# Side-chain replacements in a minibinder against a bacterial ester cyclase

The target was a bacterial ester cyclase.

Target sequence: MNDFVAANVALLNSAFDAFNRGDTESCLERMASGFLINLAGAPAQLVGREAWKQGVEVLRAGFPDMRMEVQDIFGHGDRVAVRNLLRGTHTGEFQGVPPTGRVVEVMSNEFYRVSGGVIAEEWICTDLAGLMGQIG

Starting binder sequence: EAEQRLISVPFEVEDENGKTVPRSVFVFQSPDTPTLEGFLFIFLEDKDGERKLYKADLTLTFEDGDPKNVKVDVTLTEVPRR

Here is the predicted structure of the unmutated complex.
């Protein structure tokens, strides 16, 4: 693994670590100001770190303890591929569903582009059907 | 262009027993986008009390770009269990 690929993988791992300790500001510092978000099933790309932050706030309102548990991570060129397990407890209202107290675990397959030492773009495919089936 | 903002849009569906089930969808809305499409997954009870998963496809229509003046059209499709 060459030095910049290893650095890109370390960048993503450090961002997941920051997310898992609830340090949203450290996550944002690792992202480009024009960070691009591509979500499977969504018709349009989202732009900006603020959009990412708002999405996290929605997620944490339903699952305050949500963690991204990296299962597999590797890089090639300016790309990093991640197989994540999202784990949390449904203790807040989420999409109109009152809290159930259930523990959820869903796979999220993720692909990232790194540019200039920051995370510039993500492509996220999360098992949303599985998530809603576990709480709903 | 116009700044997007995250909003929560409430809507209702009915289960097979005629029970009203309130839900909401989160969308990033901007004033210059009069119609948005979205989806979410909803768990509803059938007549036997069994929980079934549905994909709800939504069309949201905003009056004058106002996030508080929205019409929601919903189409439900059952998601087969694996």
């Amino acid at each position: 693994m060459n030095d910049f690929v290893a650095a890109n993988v370390a960048l993503l791992n450090s961002a997941f670590d920051a997310f898992n300790r609830g340090d949203t500001e450290s996550c944002l510092e690792r992202m480009a100001s024009g960070f691009l978000i591509n979500l499977a099933g969504a018709p349009a790309q989202l732009v900006g770190r603020e959009a990412w932050k708002q999405g996290v706030e929605v997620l944490r309102a339903g699952f305050p303890d949500m963690r991204m548990e990296v299962q597999d991570i590797f890089g090639h060129g300016d790309r990093v591929a991640v197989r994540n397990l999202l784990r949390g407890t449904h203790t807040g209202e989420f999409q109109g569903v009152p809290p159930t107290g259930r523990v959820v675990e869903v796979m999220s397959n993720e692909f990232y582009r790194v540019s200039g030492g920051v995370i510039a773009e993500e492509w996220i495919c999360t098992d949303l059907a599985g998530l809603m089936g576990q709480i709903g | 262009e116009a700044e997007q903002r995250l909003i929560s849009v409430p809507f209702e569906v009915e289960d097979e027993n005629g029970k009203t089930v309130p839900r909401s969808v989160f969308v990033f809305q901007s004033p210059d986008t009069p119609t948005l499409e979205g989806f979410l997954f909803i768990f509803l009870e059938d007549k036997d009390g069994e929980r079934k998963l549905y994909k709800a496809d939504l069309t949201l229509t905003f009056e004058d770009g106002d996030p508080k003046n929205v019409k929601v059209d919903v189409t439900l499709t059952e998601v087969p269990r694996r």

All structures and binding changes described here were predicted by computation, and none was measured experimentally.

## The binder's central strands and N-terminal loop

Design 1 introduced Ser24→Phe/Phe28→Met/Arg51→Leu into the starting binder, which served as the template (the best design so far). In strand 2, Ser24 had hydrogen-bonded to the backbone of target Gln95 and Gly96, and Phe28 had rested against target Leu46, Ala51 and Gln54. Arg51, in strand 4, had touched target Gly136. Predicted binding was greatly reduced. No reliable complex was obtained, and the loss could not be assigned to any one replacement.

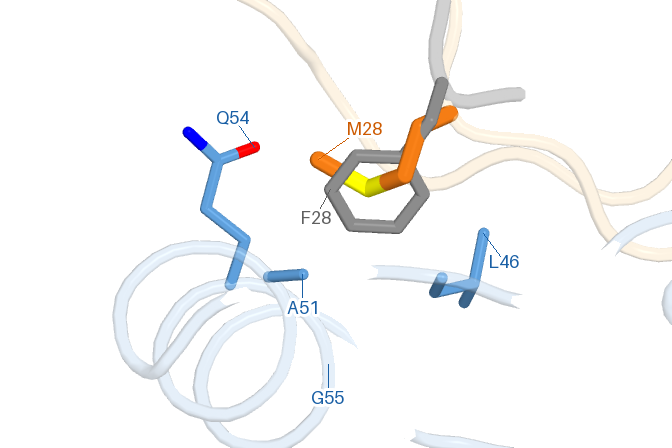
Phe28→Met beside target Leu46, Ala51 and Gln54, with the old side chain in gray, the new one in orange and target residues in blue. These views use one predicted model apiece and draw its polar contacts as dashes; the discussion ignores those that don't recur across predictions.

Design 2 altered strand 3 with Phe39→Leu/Leu40→Asn/Phe41→Met. Phe39 had contacted target Gly41 and Leu128, Leu40 had met target Gln95, and Phe41 had covered target Leu128, Ala129 and Met132. The combination was predicted to be damaging, and the binder's placement became uncertain. Removing both rings and adding a polar amide may have weakened this largely nonpolar face.

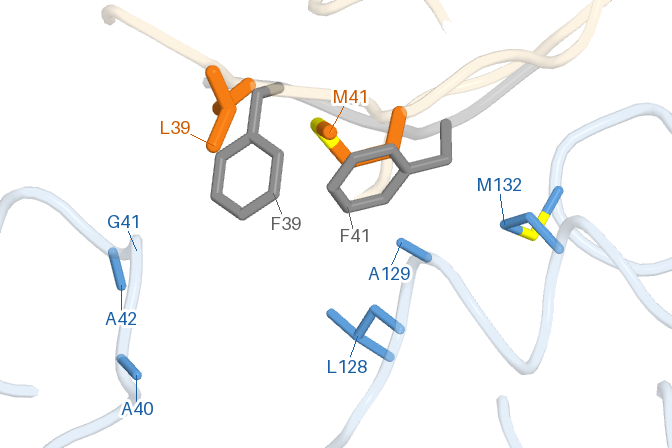
Phe41→Met and Phe39→Leu near target Gly41, Leu128, Ala129 and Met132.

Design 3 carried only Arg51→Tyr. Besides touching target Gly136, the arginine had sat near the like charge of target Arg102. Predicted affinity decreased sharply, and no dependable binding mode emerged. Removing an apparent repulsion was thus no guarantee of a gain. Together with the leucine in design 1, this suggested that the site favored a long, flexible, polar side chain.

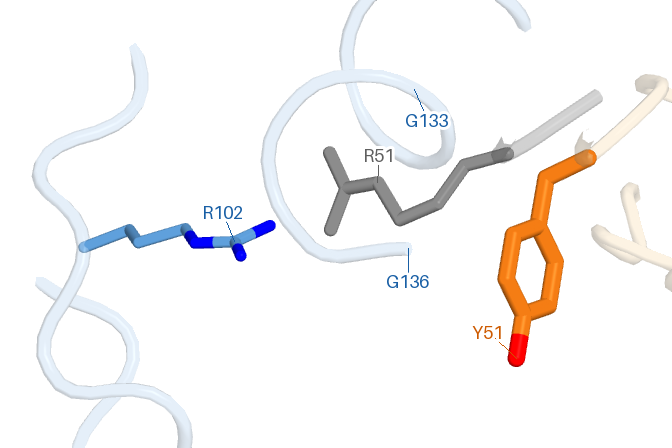
Arg51→Tyr with target Arg102, Gly133 and Gly136.

Design 4 paired Gln4→Tyr/Phe28→Val. Gln4, in the N-terminal loop, had grazed target Leu46 and Val47, next to the patch occupied by Phe28. The result was a predicted loss, again without a trustworthy structure. Valine may have been too short to span the patch, although the tyrosine could also have been responsible.

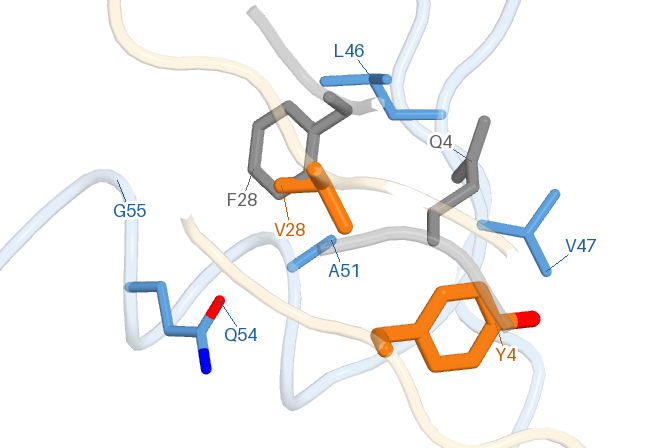
Phe28→Val and Gln4→Tyr near target Leu46, Val47, Ala51 and Gln54.

## Strand 1 and its neighbors

Design 5 combined Arg5→Lys/Pro22→Lys. Arg5, in strand 1, had only brushed target Gln54, and Pro22, in strand 2, had been equally marginal at target Gly96. Predicted binding was improved, and this design became the template. Both lysines kept the same faint contacts, while binder Ser24 exchanged its hydrogen bond to target Gly96 for packing against Gln95. These small shifts did not clearly explain the gain.

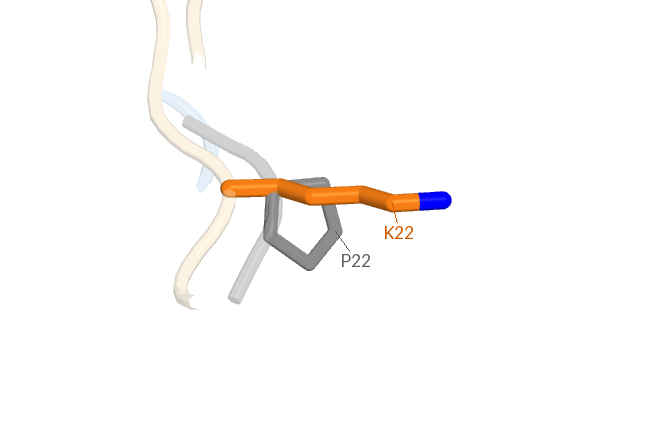
Pro22→Lys, with no target residue close enough to be drawn.

Design 6 introduced Gln4→Trp/Leu6→Tyr/Arg23→Ile. Gln4 had lightly touched target Leu46, Val47 and Gln54, and Arg23 had lain against target Val97. Leu6 had contacted target Gln54 and Val58, and its backbone had hydrogen-bonded to Gln54. The set was predicted to diminish binding severely, and the complex could not be modelled with confidence. Two bulky rings may have crowded the target helix carrying Gln54, but the isoleucine's share was unknown.

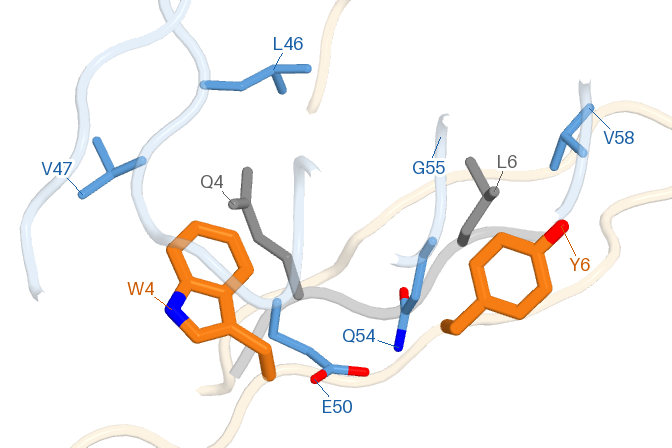
Leu6→Tyr and Gln4→Trp near target Leu46, Val47, Gln54 and Val58.

Design 7 changed the same leucine alone, with Leu6→Pro, at its contact with target Gln54 and Val58. Predicted affinity decreased. Proline still touched Gln54 but lost the hydrogen bond and the reach to Val58. Elsewhere, binder Phe26 left target Gln95 and binder Glu37 settled against target Pro43. Proline has no backbone NH to donate and is shorter than leucine, which probably accounted for the loss.

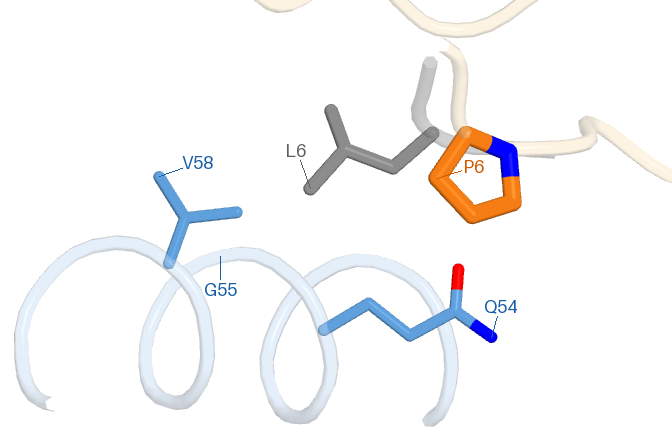
Leu6→Pro beside target Gln54, Gly55 and Val58.

Design 8 carried Gln4→Met/Phe28→Tyr/Phe41→Gln. Gln4 had skimmed target Leu46, Val47 and Gln54, Phe28 had met target Leu46, Ala51 and Gln54, and Phe41 had covered target Leu128, Ala129 and Met132. Predicted binding was reduced. Met4 grazed only Gln54. Tyr28 gave up Gln54 but hydrogen-bonded to the backbone of Ala51, and Gln41 traded its packing for a hydrogen bond to the backbone of Ala129. The new bonds may not have repaid the cost of stripping water from polar groups on these mostly nonpolar patches.

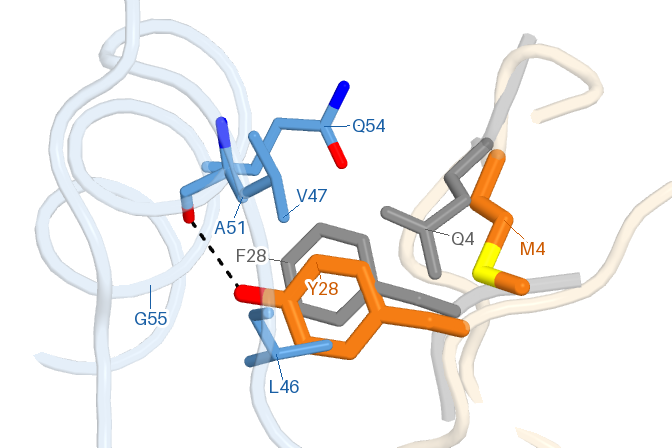
Phe28→Tyr and Gln4→Met near target Leu46, Val47, Ala51 and Gln54.

## Strands 2 and 3

Design 9 introduced Ser24→Asn/Phe39→Val. Ser24 had lain against target Gln95 and paired with its backbone, while Phe39 had contacted target Gly41 and Leu128. The pair was predicted to be damaging. Asn24 preserved the serine's interactions and also reached target Gly96, whereas Val39 lost Leu128 and scarcely reached Gly41. The missing ring was therefore the likelier cause, consistent with design 2, in which position 39 was also shortened.

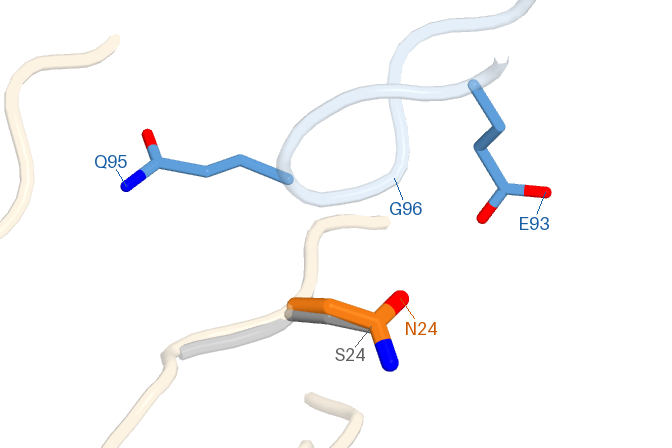
Ser24→Asn near target Glu93, Gln95 and Gly96.

Design 10 combined Ala2→His/Glu37→Asp/Phe41→Ala. Ala2 had made no stable target contact, Glu37 had brushed target Pro43, and Phe41 had spanned target Leu128, Ala129 and Met132. Predicted binding was essentially unchanged, and the template was retained. His2 and Asp37 behaved like their predecessors, while Ala41 touched only Ala129. The ring at position 41 thus appeared dispensable in this combination, despite its broad contact.

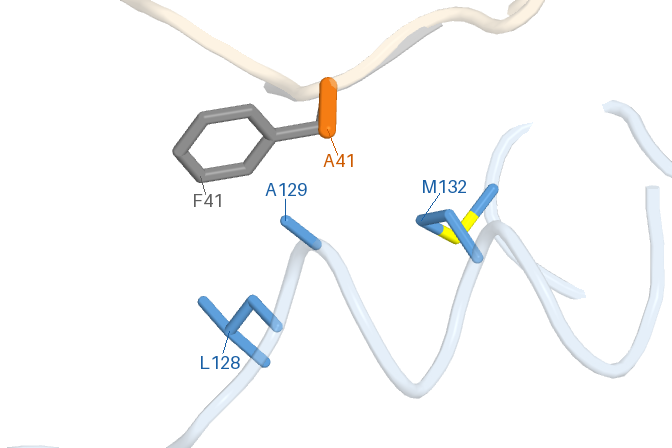
Phe41→Ala with target Leu128, Ala129 and Met132.

Design 11 made the single replacement Phe43→Pro in strand 3, where the phenylalanine had rested on target Met132 and Gly133. It was predicted to be advantageous and was adopted into the template. Pro43 lay against target Gly136 instead, and binder Ser24 regained its hydrogen bond to target Gly96 while losing its packing on Gln95. The compact, rigid residue may have fitted better near the end of the target helix, or it may have steadied the binder's backbone.

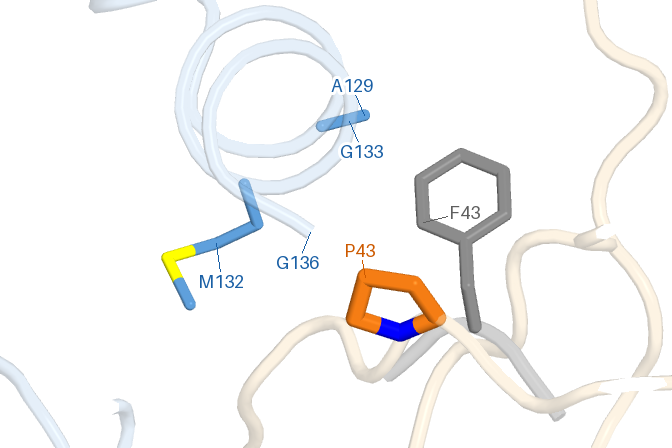
Phe43→Pro near target Met132, Gly133 and Gly136.

Design 12 carried Lys5→Ile/Arg23→Met/Pro43→Phe. Lys5 had grazed target Gln54, Arg23 had lain along target Gly96 and Val97, and Pro43 had touched target Gly136. A large predicted loss followed, with no reliable complex. Restoring phenylalanine presumably undid the preceding gain, but earlier templates had bound with it in the models, so the other replacements probably contributed. As in design 6, Arg23 had been exchanged for a nonpolar residue.

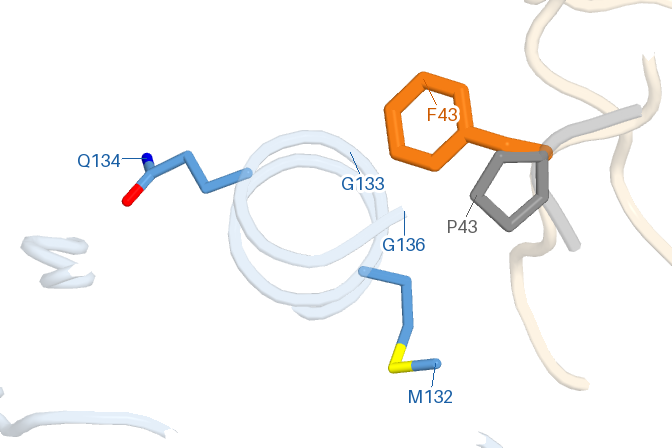
Pro43→Phe, laid onto the earlier design's pose, near target Met132, Gly133 and Gly136.

Design 13 introduced Gln4→Arg/Lys22→Gln/Phe41→Asn. Gln4 had marginally touched target Leu46 and Val47, Lys22 had brushed target Gly96, and Phe41 had covered target Leu128, Ala129 and Met132. Predicted affinity decreased steeply. Arg4 grazed target Ala44 and Leu46, Gln22 remained marginal, and Asn41 retained only Ala129. Binder Phe39 also lost target Gly41, and binder Leu53 lost target Ala129. Since alanine had been tolerated at position 41, polarity seemed a likelier problem than size, although both amides tried there came with replacements of Gln4.

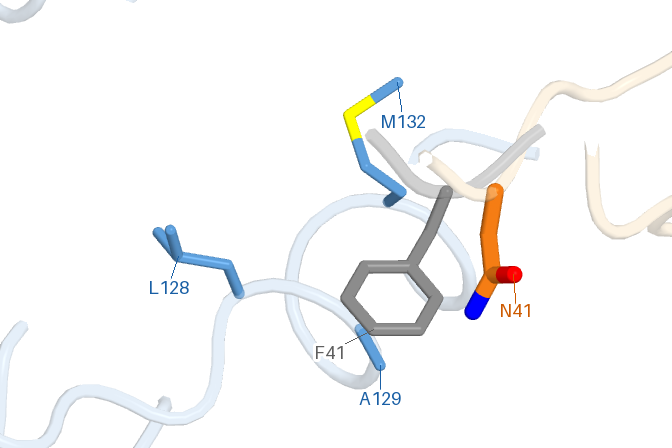
Phe41→Asn with target Leu128, Ala129 and Met132.

Design 14 paired Ser24→Ala/Glu37→Ser. Ser24 had hydrogen-bonded to the backbone of target Gln95 and Gly96, and Glu37 had just reached target Pro43. The pair was predicted to be tolerated, without displacing the template. Ala24 kept the backbone pairing with Gln95 but lost the bond to Gly96, and Ser37 stayed marginal. The serine hydroxyl at position 24 therefore seemed to contribute little.

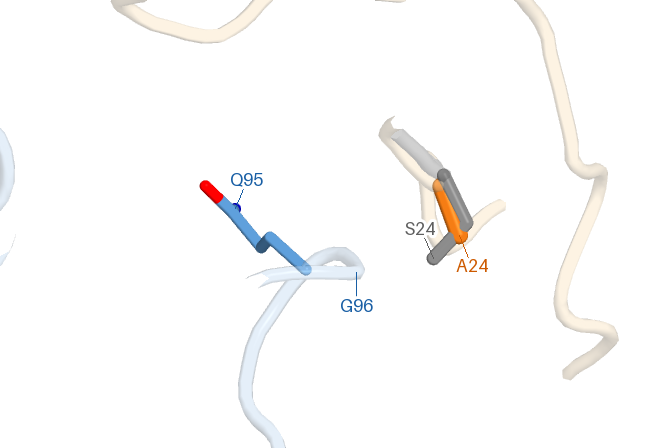
Ser24→Ala beside target Gln95 and Gly96.

Design 15 combined Ser30→Thr/Glu37→Pro/Val74→Ser. Only Glu37 had approached the target, lightly at Pro43. Ser30, in a loop, and Val74, in strand 5, had made no stable contact. The set was predicted to boost binding and became the template. Pro37 packed against target Pro43, while the other two stayed off the interface. Binder Ser24 again swapped its bond to target Gly96 for packing on Gln95, binder Arg23 left Gly96, and binder Arg51 left target Gly136. The nonpolar contact between the prolines was a plausible source of the gain, but it was not tested alone.

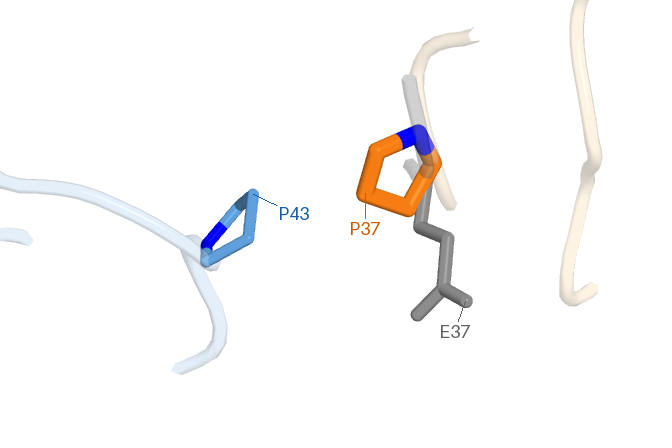
Glu37→Pro next to target Pro43.

## The periphery and the C-terminal loop

Design 16 carried Thr20→Lys at a strand 2 position with no lasting target contact. Predicted binding was unchanged, and the template stood. The lysine also stayed clear of the target, which probably explained the neutral result.

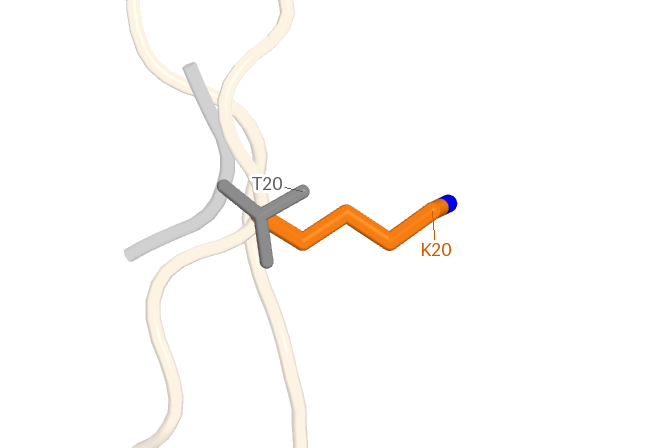
Thr20→Lys, with no target residue within drawing range.

Design 17 introduced Asp32→Glu in a loop, where the aspartate had not engaged the target. Predicted affinity stayed about the same, and the replacement was not kept. Glutamate preserved the charge and made no stable contact, so little had changed chemically.

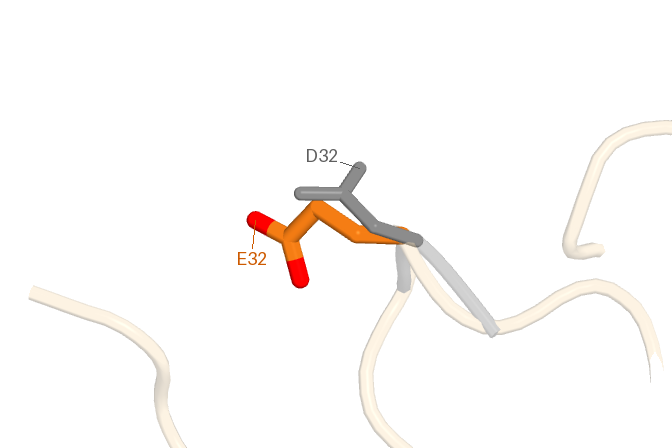
Asp32→Glu, with no target residue near enough to show.

Design 18 made Leu58→Val in strand 4, at another position without a steady target contact. This produced a predicted gain and a new template. Val58 remained off the interface, but binder Arg23 and Arg51 returned to target Gly96 and Gly136, respectively, and binder Pro43 reached target Val97. Valine is well suited to β-strands and may have adjusted the sheet that presented these residues.

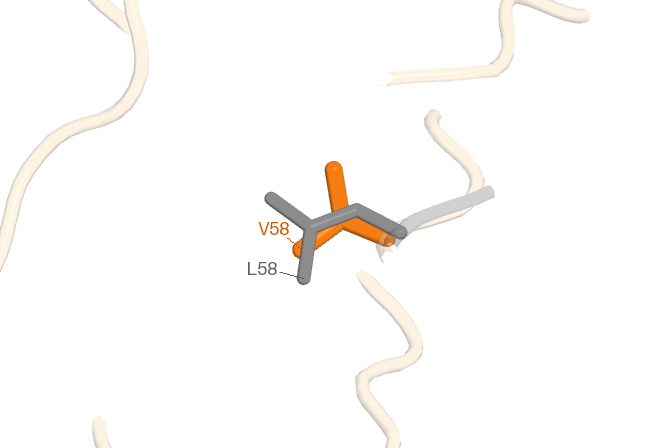
Leu58→Val, with no target residue close enough to appear.

Design 19 paired Glu45→Pro/Arg81→Leu. Glu45, in strand 3, had made no stable target contact. Arg81, in the C-terminal loop, had touched target Gly133 and hydrogen-bonded to the backbone of Gly133 and Gly136. Predicted binding was reduced, and the template was kept. Neither new residue engaged the target. Binder Arg82 also lost its salt bridge to target Asp127, and binder Pro43 left target Val97. Leucine's side chain cannot donate hydrogen bonds, which probably released the tail, although proline may also have distorted strand 3.

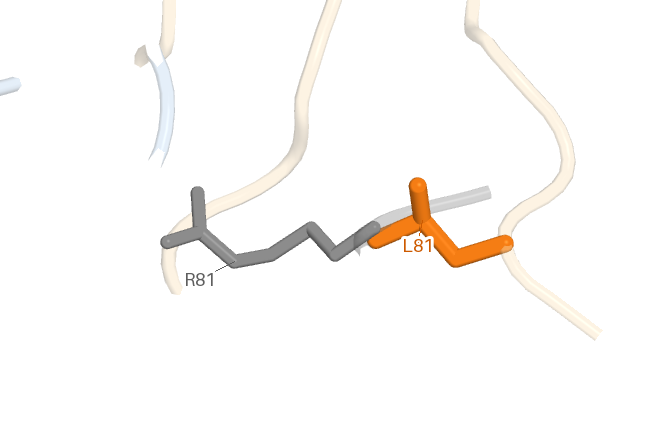
Arg81→Leu, with the old binder laid onto the new pose and no target residue close enough to be drawn.

## The final complex

Design 18 was the best overall, carrying Arg5→Lys/Pro22→Lys/Ser30→Thr/Glu37→Pro/Phe43→Pro/Leu58→Val/Val74→Ser. Its predicted binding was greatly improved over the starting binder, and its interface was modelled with confidence.

Final binder sequence: EAEQKLISVPFEVEDENGKTVKRSVFVFQTPDTPTLPGFLFIPLEDKDGERKLYKADVTLTFEDGDPKNVKVDSTLTEVPRR

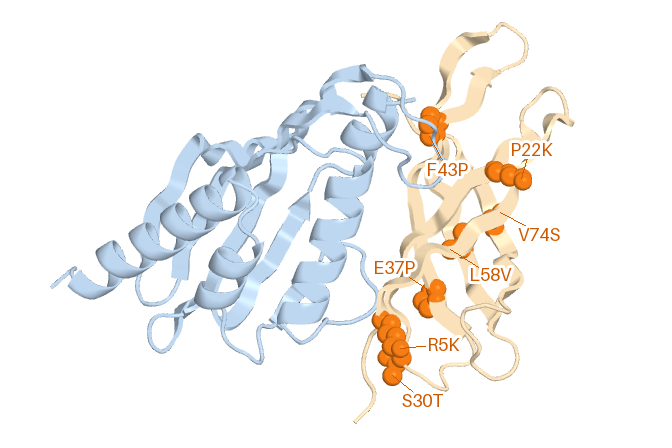
The whole final complex, with the target in pale blue, the binder in pale orange and side chains that differ from the start as orange spheres.

## What the target wants from a binder

The predictions favored nonpolar side chains on three target patches. Binder Leu6, Phe26 and Phe28 covered the region around target Leu46, Ala51, Gln54 and Val58. Binder Phe39, Phe41 and Leu53 met target Gly41 and the helix from Leu128 to Gly133. Binder Phe26 and Leu40 contacted the target loop around Gln95, where a small residue at position 24 paired with the backbone. Position 41 tolerated alanine, and proline was favored at 43 and, less certainly, at 37.

Polar contacts bordered this core. Binder Gln4 hydrogen-bonded to the backbone of target Val47, Arg51 and Arg81 bonded to the backbone at the target's C-terminal end, Arg82 paired with target Asp127, and Arg23 lay along target Gly96 and Val97. Lysines at 5 and 22 and valine at 58 accompanied predicted gains with little or no direct contact.

The clearest replacements to avoid were proline at 6 and tyrosine at 51, each predicted to be damaging alone. On the weaker evidence of combined replacements, the predictions also disfavored changing Gln4 or Phe28, shortening Phe39, placing a polar amide at 41, and exchanging Arg23 or Arg81 for a nonpolar residue.